The target was a DUF1990 domain-containing protein from an Acidobacteriota bacterium.

Target sequence: MFLLNKPDETFIRRFLEEREGEPFSYPEPGASRAVAPSGYNVDHNRVMLGEGRETFSKAIIALKSWKMFDIQWLKLCWADTPIVVGATIGVLVNHLGFWSLNANRIVYVMEEKGEIERYGFAYGTLLAHAECGEERFSVEYHRADNKVWFEIYAFSKPKHILAKAGYPFSRRLQKRFAKESKKAMVNAVNNGHINGSFNPTPP

Starting minibinder sequence: LADDVVRVRARMKKLDDGTVVGHLDFLDKDGNRLARKPLTEKDDVAFRFMALVEADAVAPDAEVELVDEDGNVLARDPALDDDD

Here is the predicted structure of the unmutated complex.
């Protein structure tokens, strides 16, 4: 949905409520768990967050707090949304002074044990969305080298001919989101020790 | 052309019938205009949307800036953080 004026919280809450029963805009909910279906554009982004189980625990907390959405040109509605299947979220974006508001729903939550430990979830686009797609956010701990990673895995395509005309711009936004989301997660995991919990070595 | 563009400046003027006219300037790192493309749309939202589409087609990594007739900045993409 495109808006000339920034919507208030009442408008956004009504928008999300009206979409709670809305179907996904694509026939493959959950496909981000494996190989993306054919006919989609696939994006895969990774960044190292640090090392060790403490870093991994912080990464899980950061993910559950939606810190990968701590980006100045967009607002997650809402940052206190629990990571549970069926939860509906809004993404509000400023585009050169006008606004888009789109709804997504959590498709799955995953926890994996083994040589690589993972925590993550995916959300998919709802029927009113201009695009079809699913996006998985995960953090992983690699026992072999003690490293912690953040990963974004996404597939998308334009749903409609009009959305096809704007799809190159949507790709620009997706790339910018991935870059800034990685930066936000690095910051959230590594700079959360500023007061009192950090090893205080004066400069 | 596209490799040298770091900013796209969209200049707009609203007409009495609601039509929005203007152009896109494709600028290098020194502020030199490398190209100009006219743009006319039915309304404000359509102009801003097409400015972003046209800027992305030429310079997907460039910053986009919207100005009025007098050169006052109305908006940027990405939007600026207003926090001090």
């Amino acid at each position: 949905m495109f808006l000339l004026n920034k919507p208030d919280e009442t408008f956004i809450r009504r928008f999300l409520e009206e979409r709670e029963g809305e179907p996904f805009s694509y026939p493959e909910p959950g496909a981000s768990r494996a190989v993306a279906p054919s006919g989609y554009n696939v994006d895969h982004n990774r960044v190292m967050l640090g090392e060790g189980r403490e870093t991994f625990s912080k990464a899980i907390i950061a993910l559950k707090s939606w810190k990968m959405f701590d980006i100045q040109w967009l607002k997650l509605c809402w940052a206190d949304t629990p990571i549970v299947v069926g939860a509906t979220i809004g993404v509000l974006v400023n585009h050169l002074g006008f606004w888009s508001l789109n709804a997504n729903r959590i498709v799955y939550v995953m926890e994996e044990k083994g040589e690589i430990e993972r925590y993550g979830f995916a959300y998919g686009t709802l029927l009113a969305h201009a695009e079809c797609g699913e996006e998985r956010f995960s953090v992983e701990y690699h026992r072999a080298d003690n490293k912690v990673w953040f990963e974004i895995y996404a597939f998308s395509k334009p749903k409609h001919i009009l959305a096809k005309a704007g799809y190159p711009f949507s790709r620009r936004l997706q790339k910018r989101f991935a870059k800034e989301s990685k930066k936000a997660m690095v910051n959230a995991v590594n700079n959360g020790h500023i007061n009192g919990s950090f090893n205080p070595t004066p400069p | 052309l596209a490799d040298d563009v770091v900013r796209v400046r969209a200049r707009m003027k609203k007409l009495d019938d609601g039509t929005v006219v203007g152009h896109l300037d494709f600028l290098d790192k020194d502020g030199n205009r490398l190209a100009r493309k006219p743009l006319t749309e039915k309304d404000d939202v359509a102009f801003r949307f097409m400015a972003l589409v046209e800027a992305d087609a030429v310079a997907p990594d460039a910053e986009v800036e919207l100005v009025d007739e007098d050169g006052n900045v109305l908006a940027r993409d990405p939007a600026l953080d207003d926090d001090d």

All structures and outcomes described here were computed, and none was measured in an experiment.

The first step, D44F/A75L, scored far below the starting design, which remained the baseline. Binder Asp44, in the helix, had rested against target Leu4, and binder Ala75, in the fifth strand, against target Leu96. The variant could not be placed reliably on the target, and this step alone did not show which of the larger side chains was responsible.

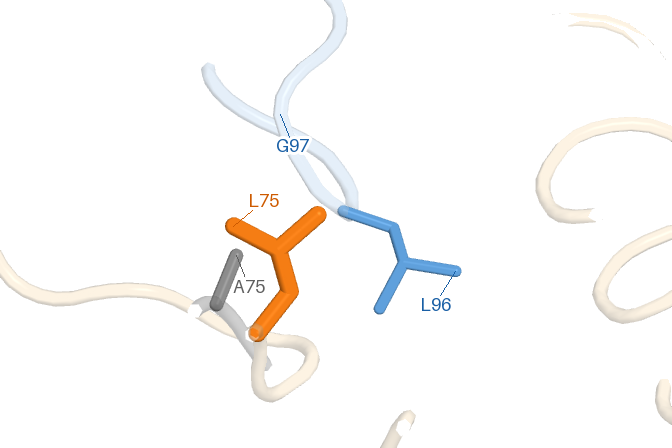
A75L beside target Leu96 and Gly97, with the old side chain in gray, the new one in orange and target residues in blue. The close-ups each come from a single predicted structure, whose polar contacts are dashed; the text counts only contacts that most of the models share.

With D77Y, predicted affinity fell. Binder Asp77, in the fifth strand, had formed a salt bridge with target Arg176. Tyrosine's contacts were uncertain, but a neutral ring cannot replace that charge pair, which may explain the loss.

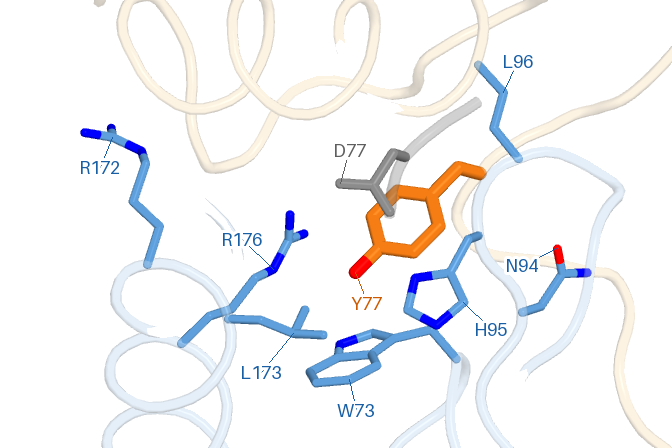
D77Y with target Trp73, Asn94, Leu96, Arg172 and Arg176.

E65D left predicted binding essentially unchanged and was not kept. Binder Glu65, in the fourth strand, only grazed target Leu96, as did the shorter aspartate, which carried the same charge.

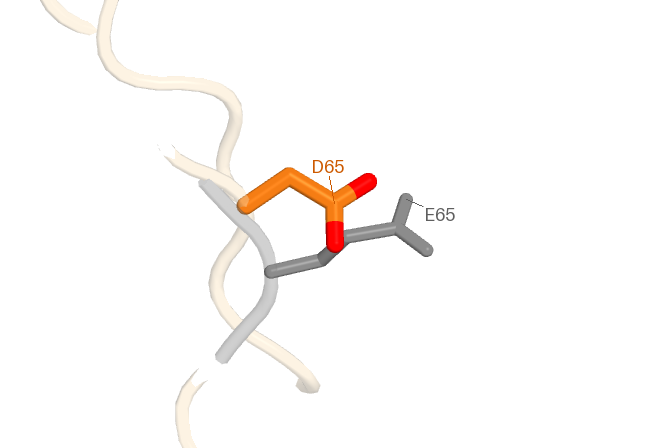
E65D on the binder, with no target residue near enough to be drawn.

A75L alone was predicted to destabilize the complex severely. Alanine's methyl group had sat against target Leu96, whereas the leucine variant had no dependable bound arrangement. Both residues are nonpolar, so lack of room was the likelier problem. This mutation could have been enough to explain the first step.

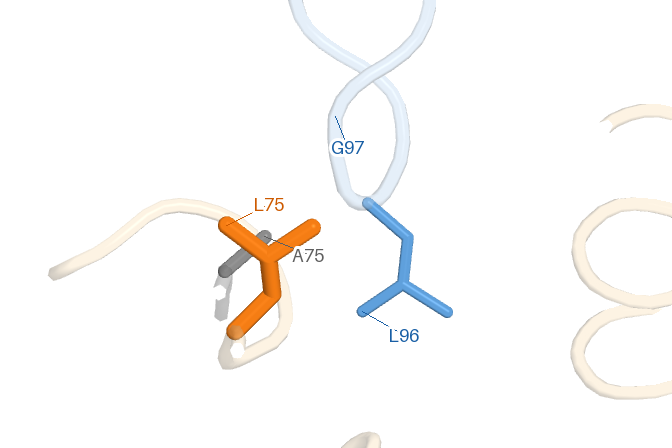
A75L next to target Leu96 and Gly97.

Predicted affinity was much lower with R48W. From the helix, binder Arg48 had lain against target Leu96 and Phe98 and made a hydrogen bond to the Leu96 backbone. No trustworthy complex emerged with tryptophan, whose rigid rings probably could not combine packing and hydrogen bonding as the long, flexible arginine did.

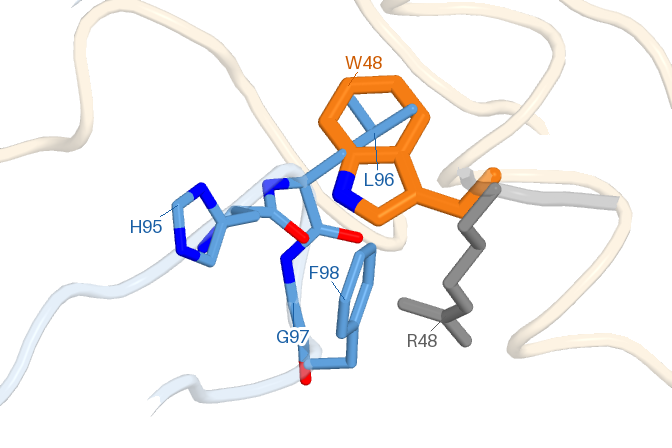
R48W, laid onto the baseline pose, with target His95, Leu96, Gly97 and Phe98.

R48Y also greatly reduced predicted binding. Tyrosine can donate a hydrogen bond, but its hydroxyl may not have reached the backbone of target Leu96 from a suitable direction. With the variant's placement unresolved, that remained an inference.

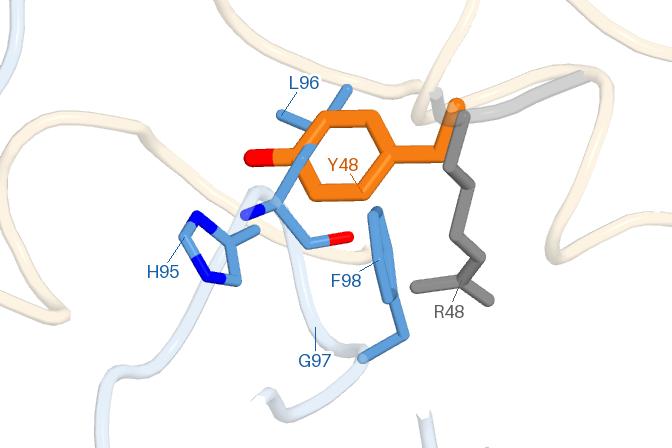
R48Y, overlaid on the baseline pose, beside target His95 through Phe98.

The V45A/P78V step scored far below the baseline. Binder Val45, in the helix, had contacted target Leu4 and Phe98, while binder Pro78, in the loop after the fifth strand, had met target Trp73. The new contacts could not be established. Less nonpolar surface at position 45, a less rigid loop, or both could have been responsible.

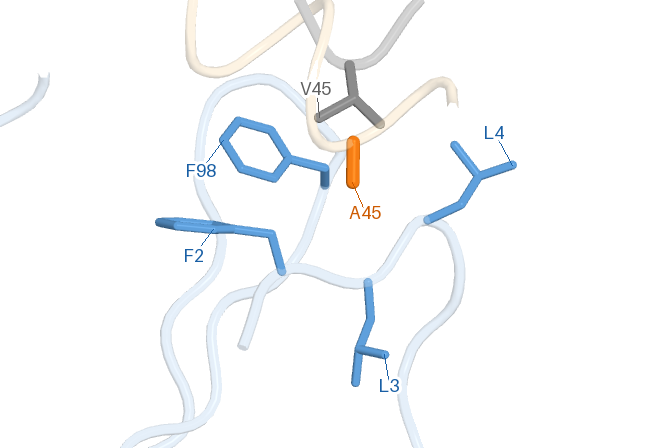
V45A among target Phe2, Leu3, Leu4 and Phe98.

With A51L/V64A, predicted affinity fell steeply. Binder Ala51, in the helix, had only brushed target Leu96, while binder Val64, in the fourth strand, had packed against it. Moving bulk from strand to helix may have spoiled the fit around this leucine, but there was no reliable structure, and neither mutation was tried alone.

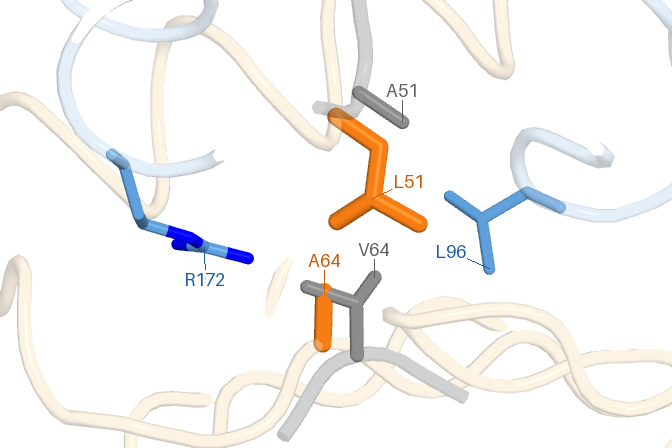
A51L and V64A with target Leu96 and Arg172.

D44Y was predicted to destabilize the complex strongly. Binder Asp44 had touched target Leu4, and an aromatic ring might seem a good partner for a leucine, yet the variant found no well-defined position on the target. The original contact did not explain so large a loss.

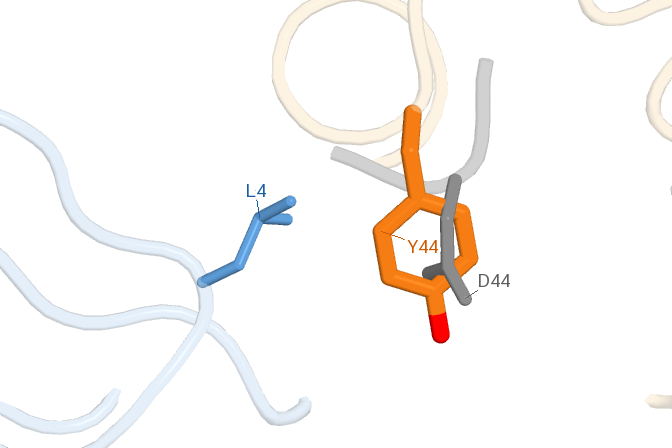
D44Y beside target Leu4.

Predicted binding was sharply reduced by L66Y/A79V. Binder Leu66, in the fourth strand, had been another partner of target Leu96, and binder Ala79, in the loop, had touched target Asn94. Both mutations added bulk, so crowding was plausible, though the complex was too uncertain to locate it at either site.

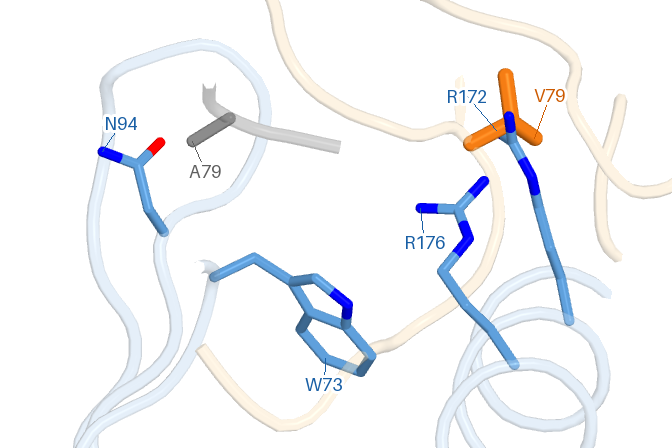
A79V, laid onto the baseline pose, with target Trp73, Asn94, Arg172 and Arg176.

L80E scored about level with the baseline and was not adopted. Binder Leu80, in the loop, had no consistent target partner, and glutamate made only glancing contact with target Gln72. The position seemed to contribute little in this design.

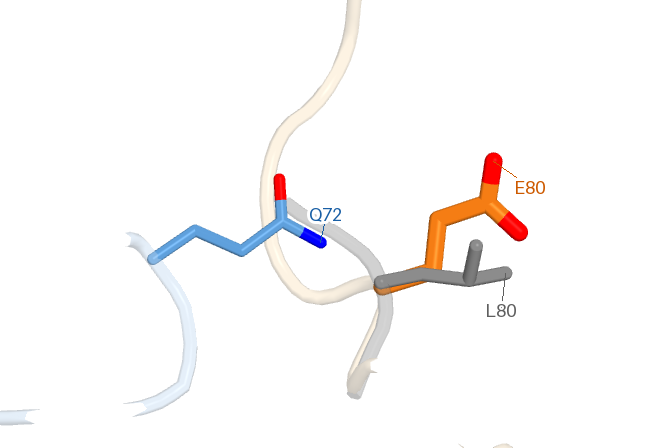
L80E near target Gln72.

For P78V on its own, predicted affinity was far lower. Binder Pro78 had leaned on target Trp73, and the valine variant could not be positioned with confidence. Proline's ring restricts the backbone and may have held the loop in a useful shape. Because this mutation sufficed for a large loss, the effect of V45A in the earlier pair remained unknown.

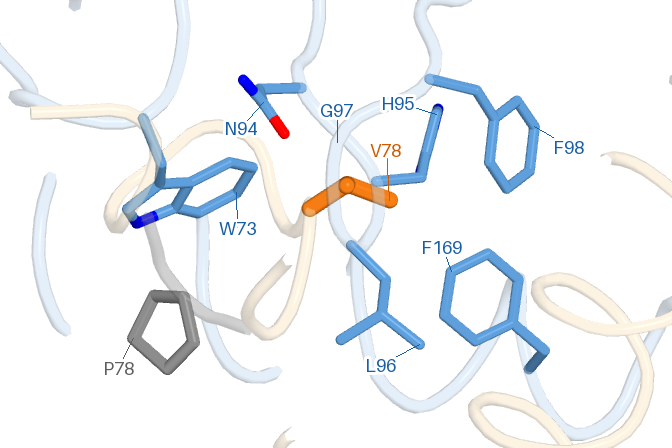
P78V, overlaid on the baseline pose, with target Trp73, Asn94 through Phe98, and Phe169.

V53F scored far below the baseline, which was still the starting design. Binder Val53, in the helix, had been in marginal contact with target Ala165, Gly166 and Phe169. No credible placement was found with phenylalanine, perhaps because its ring held the helix away from this surface. Light contact need not mean spare room.

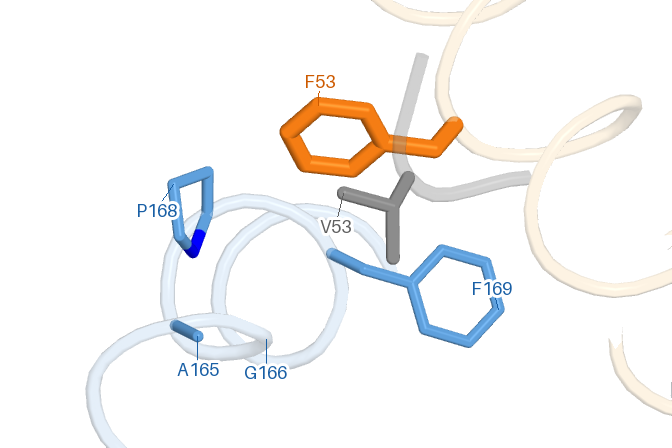
V53F facing target Ala165, Gly166, Pro168 and Phe169.

With V53A/D56F, predicted affinity rose, and the variant became the baseline. In the binder helix, Ala53 lightly touched target Ala165, Pro168 and Phe169. Binder Phe56 kept aspartate's contacts with target Phe169 and Arg172 and added Pro168, while binder Phe49 gained contact with target Phe169. A ring probably suited this largely nonpolar patch better than a carboxylate, and alanine may have eased the fit, but the two contributions were not separated.

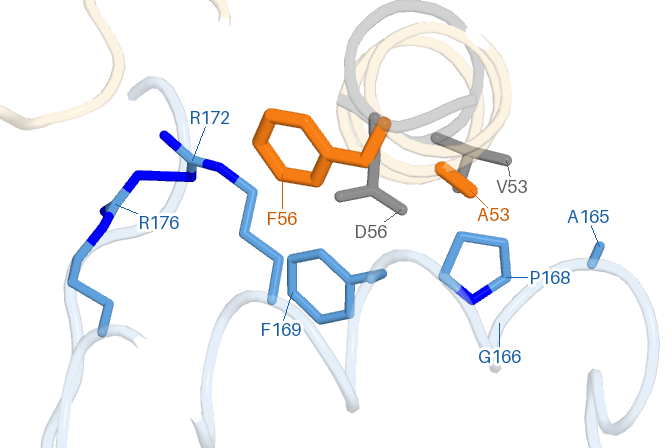
V53A and D56F with target Ala165, Pro168, Phe169 and Arg172.

F49L was predicted to stabilize the complex further and was carried forward. In the helix, binder Phe49 had contacted target Phe98, Leu162, Gly166 and Phe169. Leucine exchanged Gly166 for Ala165 and retained the others. Binder Val45 also reached target Phe2, and binder Met50 reached target Lys164. The smaller hydrophobic side chain may have let the helix settle more snugly.

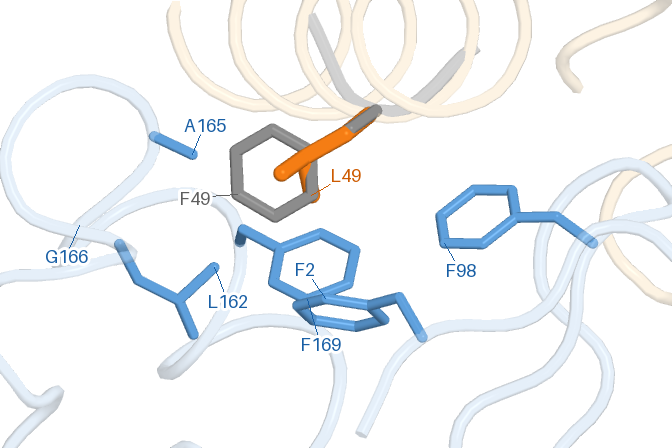
F49L among target Phe2, Phe98, Leu162, Ala165, Gly166 and Phe169.

D77E improved predicted binding and joined the baseline. Binder Asp77 had touched target Leu96 and paired with target Arg176. Glutamate preserved the salt bridge and made a hydrogen bond to the Leu96 backbone, probably helped by the reach of its extra methylene. Elsewhere, binder Leu52 met target Phe98, binder Asp61 formed a salt bridge with target Lys175, and the backbone of binder Pro78 made a hydrogen bond to target Arg172. These gains apparently outweighed the contacts lost between binder Phe56 and target Phe169 and between binder Ala79 and target Asn94.

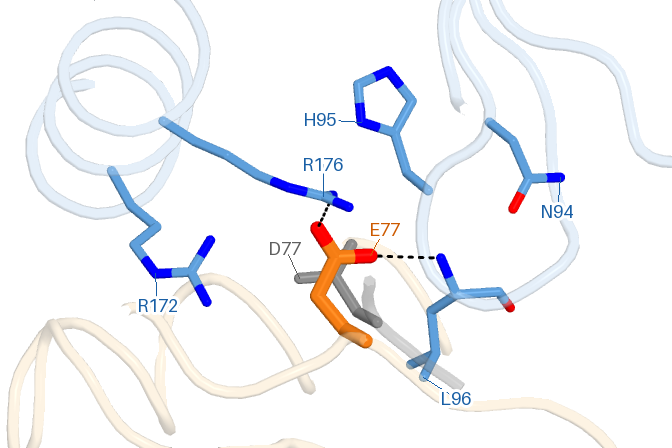
D77E with target Asn94, His95, Leu96, Arg172 and Arg176.

Predicted affinity was lower with F56M, so phenylalanine stayed. Binder Phe56 had lain against target Pro168 and Arg172, and methionine touched both as well as target Phe169. The contacts alone therefore did not explain the result, although a flat, rigid ring may have fitted better than a flexible chain.

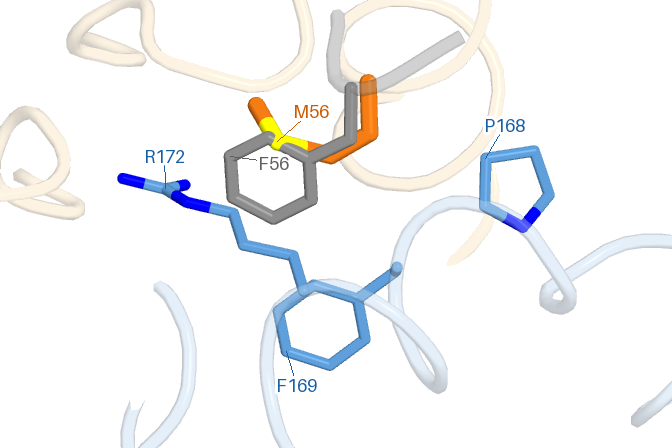
F56M beside target Pro168, Phe169 and Arg172.

The best design overall carried F49L/V53A/D56F/D77E. It scored far above the starting design, and its interface was predicted with confidence.

Final minibinder sequence: LADDVVRVRARMKKLDDGTVVGHLDFLDKDGNRLARKPLTEKDDVAFRLMALAEAFAVAPDAEVELVDEDGNVLAREPALDDDD

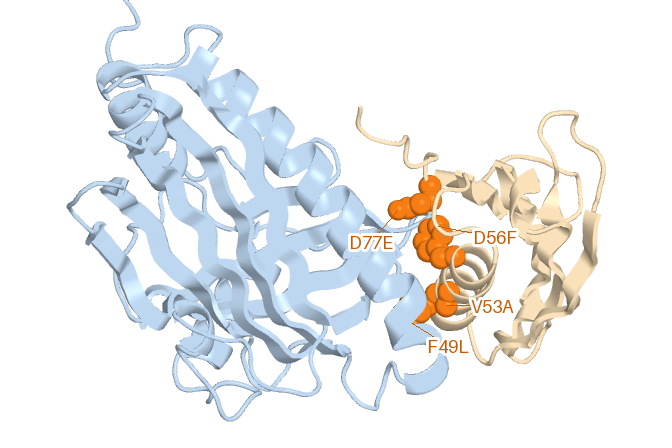
The whole final complex, with the target in pale blue, the binder in pale orange and the side chains changed by F49L/V53A/D56F/D77E as orange spheres.

The predictions favored a binder that fitted closely around target Leu96 and Phe98. Binder Leu52, Val64, Leu66 and a small Ala75 supplied nonpolar contacts to the leucine, while binder Val45, Arg48, Leu49 and Leu52 covered the phenylalanine. Toward target Ala165, Pro168 and Phe169, the preferred helix had leucine rather than phenylalanine at 49, and a small alanine at 53 together with an aromatic ring at 56.

The favored polar side chains were long ones: binder Arg48 and Glu77 both reached the backbone of target Leu96, and Glu77 also paired with target Arg176. Binder Asp61 offered a negative charge to target Lys175, and proline was preferred to valine at loop position 78. The predictions argued against aromatic replacements at binder positions 44, 48, 53 and 77, leucine at 75 and methionine at 56. The mutations tried at the peripheral positions 65 and 80 made little difference.